# Antibody replacements at the surface of a BLUF domain-containing protein

Target, a bacterial BLUF domain-containing protein: MHSYTDTSRLRGRAVLYRLIYAAETVGSTGASTLSLAQILGAATVNNRRDNITSAVMFHDGWCLQGIEGSRQDVDRLMRRIRDDRRLNNIRIVSDKPVAERRFPEPMGLCDDPCAMMKAIGLTNMAQITAYHADRIVELKQAA

Starting antibody Fv, with heavy and light chains each numbered sequentially: VH: DVQLQESGPSLVKPSQTLSLTCSVTGDSIRFRRWSWIRKFPGNRLEYMGFVRSDGSAYYNPSLKSRISITRDTSKNQYYLDLNSVTTEDTATYYCANRSLSYWGQGTLVTVSA VL: DIVLTQSPATLSVTPGNSVSLSCRASQSKILLLHWYQQKSHESPRLLIKYRKVLSSGIPSRFSGSGSGTDFTLSINSVETEDFGMYFCQQALGKSQTFGGGTKLEIK

All structures and binding effects here are computed predictions, not laboratory measurements.

## CDR-L1 and the heavy-chain loops

Q: Light L32 in CDR-L1 rests against target L139 and Q141. How does the replacement L32Y compare with the starting design?

A: It is computed to be strongly unfavorable, and no reliable bound structure emerges. The space beside these target residues may suit a leucine but be too tight for a tyrosine ring.

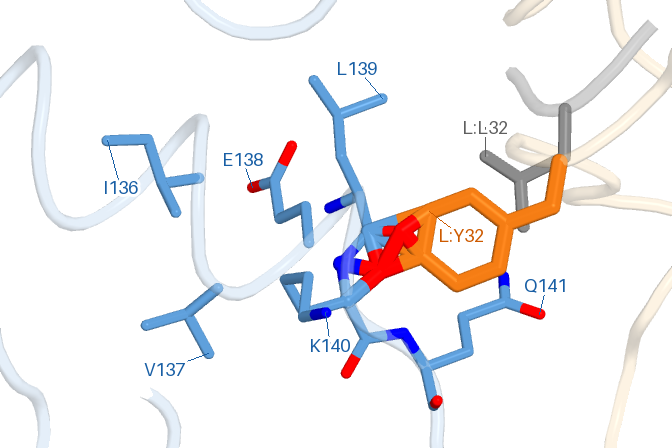
Light L32Y near target L139 and Q141, with the old side chain in gray, the new one in orange and target residues in blue. Here and below, any dashes link polar atoms that lie close in one sampled model; the text counts only contacts that most of the models share.

Q: Heavy R52 in CDR-H2 lies against target P104 and E105 and hydrogen-bonds to the backbone of target A143. What does R52G do?

A: Glycine is computed to be highly unfavorable, leaving the antibody's placement uncertain. With no side chain, it presumably cannot link this target loop to the C-terminus as the long arginine does.

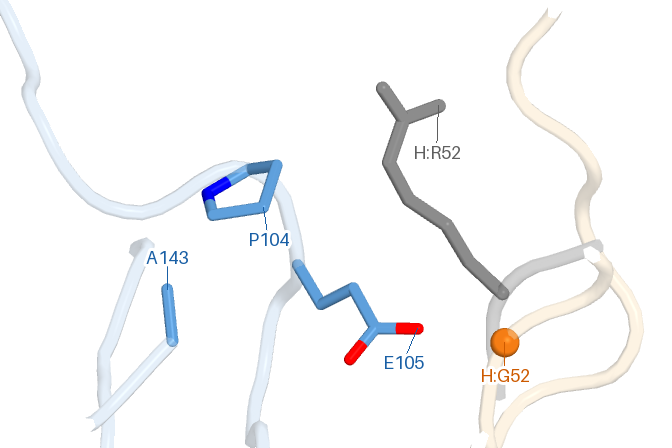
Heavy R52G with target P104, E105 and A143.

Q: Heavy F31 in CDR-H1 covers A37, L40 and G41 on a target helix. How does F31Q fare?

A: This replacement is computed to be very unfavorable, and the complex cannot be modelled with confidence. A polar amide is probably a poor partner for such a nonpolar patch.

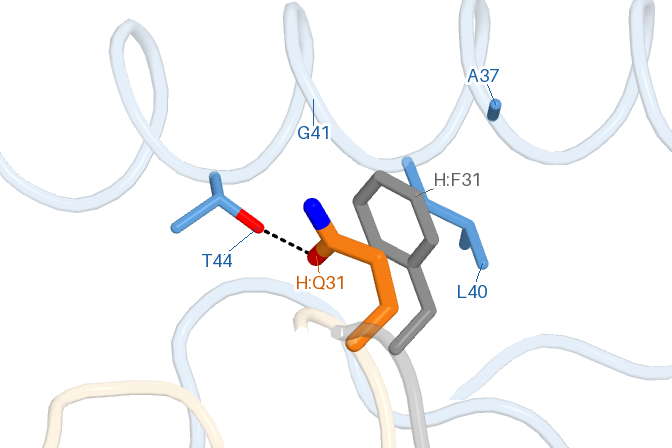
Heavy F31Q with target A37, L40, G41 and T44.

Q: Heavy F50 in CDR-H2 touches A143, the target's last residue. What follows from F50W?

A: The computed effect is strongly unfavorable, although both residues are aromatic. There is no dependable structure to inspect, but the larger ring system may crowd the end of the target chain.

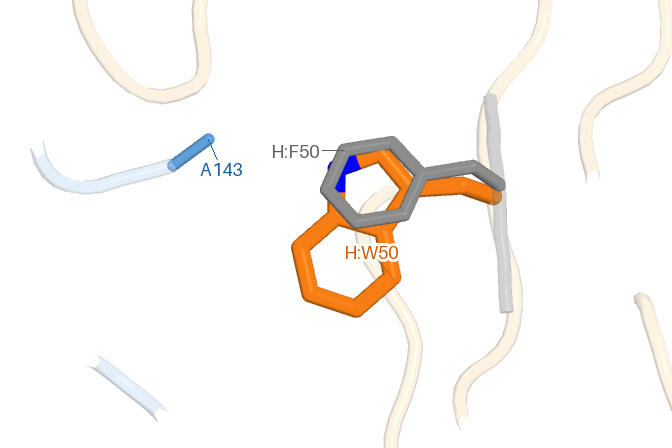
Heavy F50W, laid onto the earlier design's pose, beside target A143.

Q: Heavy R33 in CDR-H1 leans on target E105 and forms a salt bridge with it. What is the effect of R33A?

A: Alanine is computed to be highly unfavorable, with no clear binding arrangement. The likely cost is the loss of a positive charge and a long side chain next to the acidic E105.

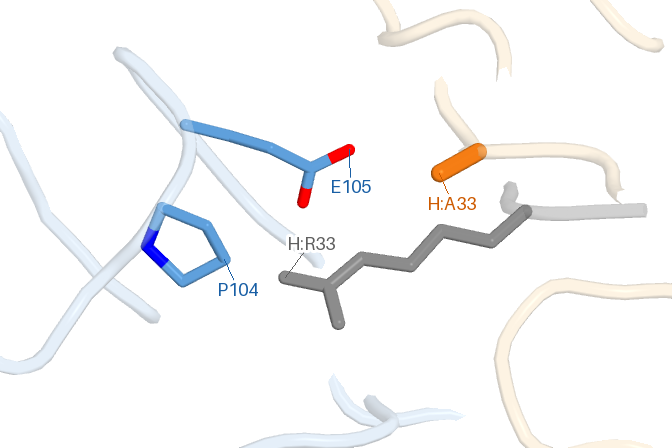
Heavy R33A with target P104 and E105.

## Aromatic residues facing the target's helices

Q: Light Y50 in CDR-L2 sits against target A115, A119 and L139. How does the design respond to Y50T?

A: The change is computed to be very unfavorable, and its contacts cannot be assigned reliably. Threonine is probably too short to cover the nonpolar surface that the ring spans.

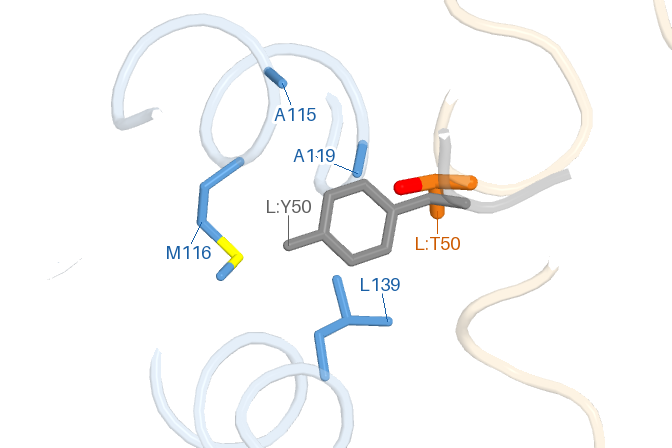
Light Y50T, laid onto the earlier design's pose, with target A115, M116, A119 and L139.

Q: This trial returns to heavy F31, whose ring meets target A37, L40 and G41. What happens with F31A?

A: It is computed to be unfavorable, though less so than F31Q. Alanine reaches only target L40, and heavy R52 loses its contact with target P104. Together, the two replacements suggest that this patch prefers broad nonpolar cover and tolerates a small nonpolar group better than a polar one.

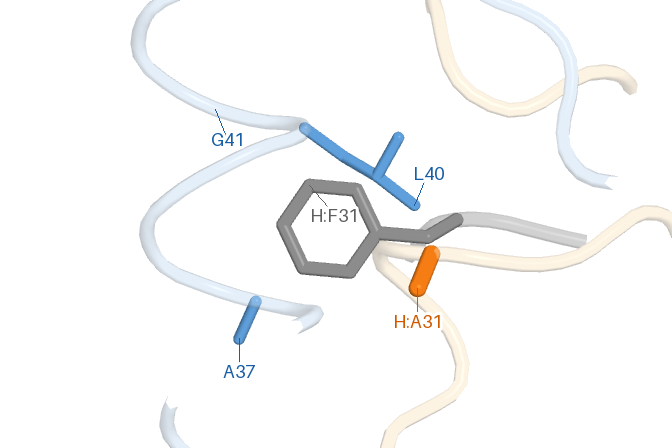
Heavy F31A with target A37, L40 and G41.

Q: Light Y50, in contact with target A115, A119 and L139, is now changed to arginine. How does Y50R fare?

A: Arginine is computed to be strongly unfavorable and yields no trustworthy structure. It has the length that threonine lacks, but brings a charge to a nonpolar patch, so the site probably needs both size and hydrophobic character. The starting sequence remains the working design.

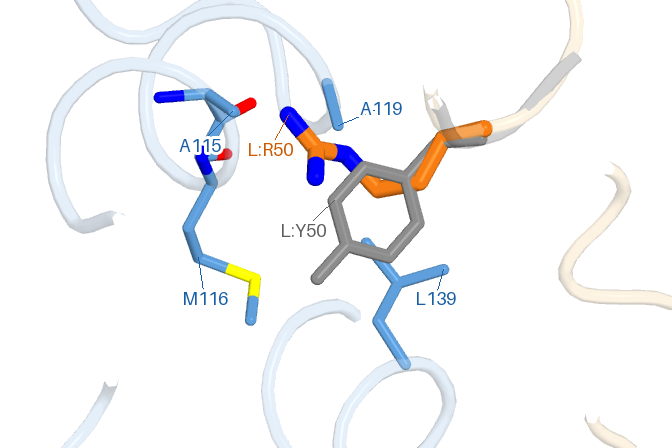
Light Y50R, laid onto the earlier design's pose, with target A115, M116, A119 and L139.

## Around the target's C-terminal tail

Q: Light L92 in CDR-L3 lies against target Q141. What does L92R bring?

A: This replacement is computed to be favorable and enters the working design. The arginine has no lasting contact with the target, however. Heavy R33 also loses its close packing against target E105, as does heavy R52 against target P104. The contacts do not explain the gain.

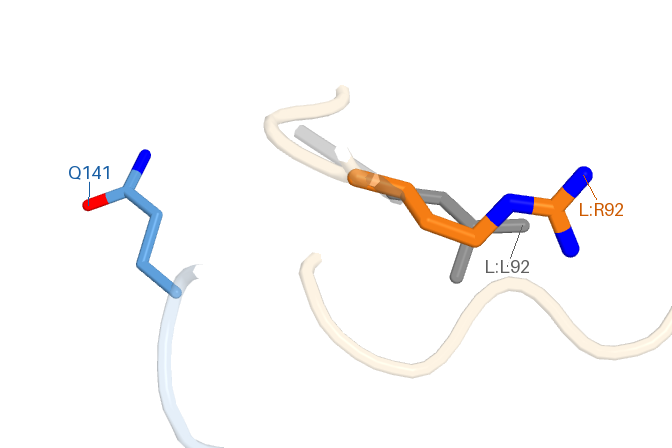
Light L92R beside target Q141.

Q: In the working design, heavy R52 rests against target E105. What is the result of R52Y?

A: The computed result is highly unfavorable, with no settled position for the antibody. Since neither glycine nor a bulky tyrosine substitutes for arginine, its flexible reach and positive charge near E105 are probably what matter.

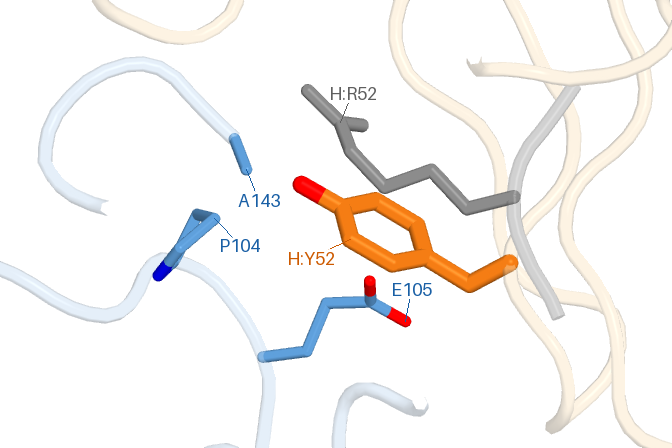
Heavy R52Y with target P104, E105 and A143.

Q: Light G93 in CDR-L3 only grazes target A142 and A143. How does G93S compare?

A: It is computed to be roughly neutral, so glycine stays. The serine brushes target A142, light K94 gains contact with that residue, and heavy R98 hydrogen-bonds to its backbone. The backbone of heavy S99 also bonds to target D111, while heavy R33 loses a hydrogen bond to the backbone of target A143. These gains and losses may offset one another.

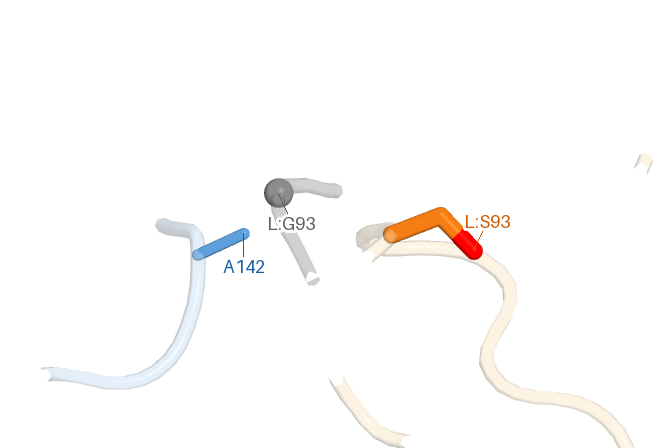
Light G93S beside target A142.

Q: Light Q96 in CDR-L3 makes only glancing contact with target Q141. What comes of Q96F?

A: Phenylalanine is computed to be strongly favorable and joins light L92R in the working design. Its ring settles against target Q141 and A143, and heavy Y58 now meets A143 too. Heavy R33 gives up its hydrogen bond to the backbone of target A143, gaining one to the backbone of target L109 and a salt bridge with target D111. Heavy R32 loses its own bridge to D111. The ring plausibly gives the tail a firmer seat, though the rearranged arginines may also contribute.

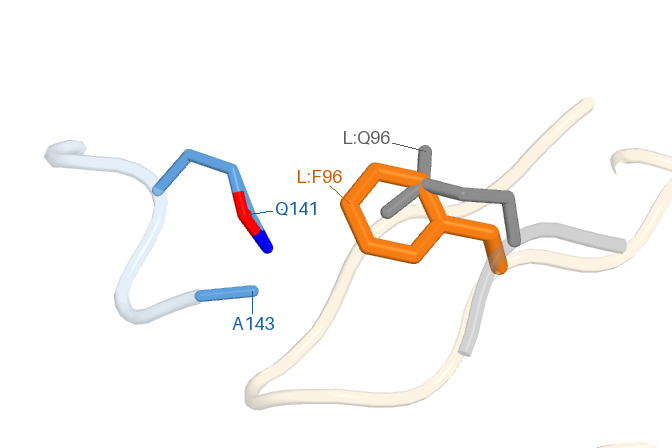
Light Q96F with target Q141 and A143.

## The rim of the interface

Q: Light I30 in CDR-L1 has no persistent contact with the target. What does I30D do?

A: Aspartate is computed to be very unfavorable, and the bound structure becomes uncertain. Direct contacts cannot account for this. The isoleucine may support the loop carrying light L31 and L32, or a negative charge may be unwelcome in a loop that meets target E138.

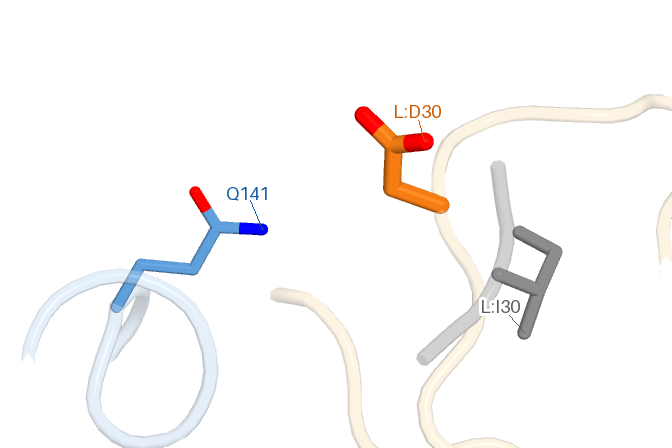
Light I30D with target Q141.

Q: Heavy D54 in CDR-H2 forms a salt bridge with target R48 and touches target P106 in the working design. How does D54W fare?

A: The computed effect is about neutral, and aspartate is kept. Tryptophan spreads over target R48, E105 and P106, but the salt bridge goes, as does the hydrogen bond from heavy S53 to target E105. Wider packing seems to make up for the lost polar interactions without surpassing them.

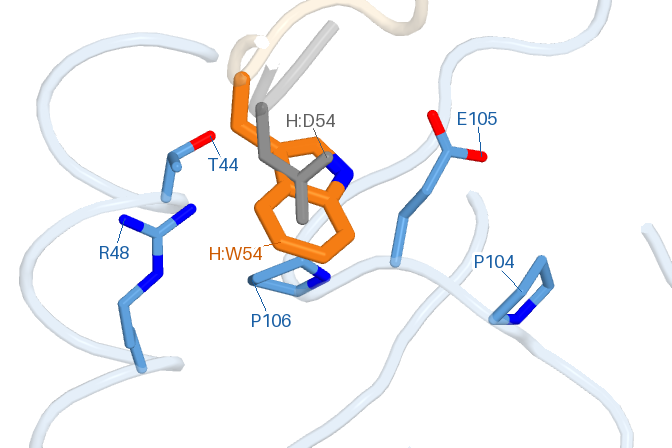
Heavy D54W with target R48, E105 and P106.

Q: Heavy S28 in CDR-H1 does not consistently reach the target. What is the effect of S28F?

A: It is computed to make little difference and is not carried forward. The ring finds target T33, while heavy Y58 loses contact with target A143. A gain at the edge may simply be balanced by a loss at the tail.

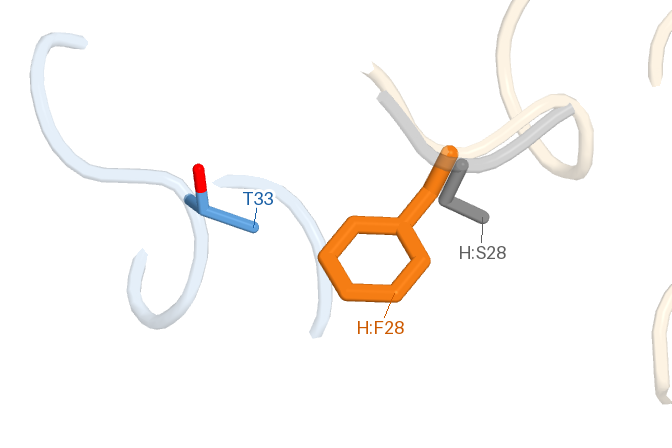
Heavy S28F beside target T33.

## The whole interface

The best design carries light L92R and light Q96F, and is computed to be far more favorable than the start, with a confidently modelled interface.

Its sequence: VH: DVQLQESGPSLVKPSQTLSLTCSVTGDSIRFRRWSWIRKFPGNRLEYMGFVRSDGSAYYNPSLKSRISITRDTSKNQYYLDLNSVTTEDTATYYCANRSLSYWGQGTLVTVSA VL: DIVLTQSPATLSVTPGNSVSLSCRASQSKILLLHWYQQKSHESPRLLIKYRKVLSSGIPSRFSGSGSGTDFTLSINSVETEDFGMYFCQQARGKSFTFGGGTKLEIK

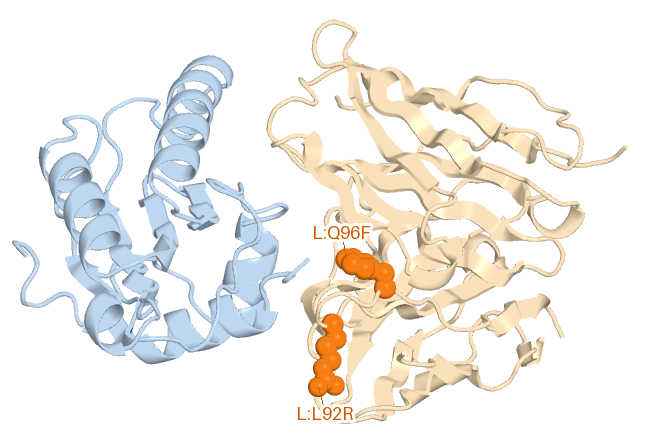
The final complex, with the target in pale blue, the antibody in pale orange and the side chains of light L92R and Q96F as orange spheres.

On the target's helices, the predictions favor aromatic cover: heavy F31 over target A37, L40 and G41, and light Y50 over target A115, M116, A119 and L139.

At the target's tail, they favor nonpolar side chains of matching size. Light L32 meets target L139 and Q141, heavy F50 meets target A143, and light F96, the source of the largest computed gain, lies against target Q141 and A143. Arginine is preferred to leucine at light 92, for reasons that remain unclear.

Near the target's acidic loop, they favor long, positively charged side chains. Heavy R33 pairs with target E105 and D111, while heavy R52 reaches target E105 and the backbone of A143. Heavy R98 and light K49 form salt bridges with target D111 and D112 respectively, though no trial tests them.

The predictions argue against smaller or charged substitutes for light Y50, smaller or polar ones for heavy F31, larger rings at light 32 or heavy 50, removal of heavy R33 or R52, and aspartate at light 30. Added contacts alone, as with aromatic residues at heavy 28 or 54, bring no clear improvement in predicted binding.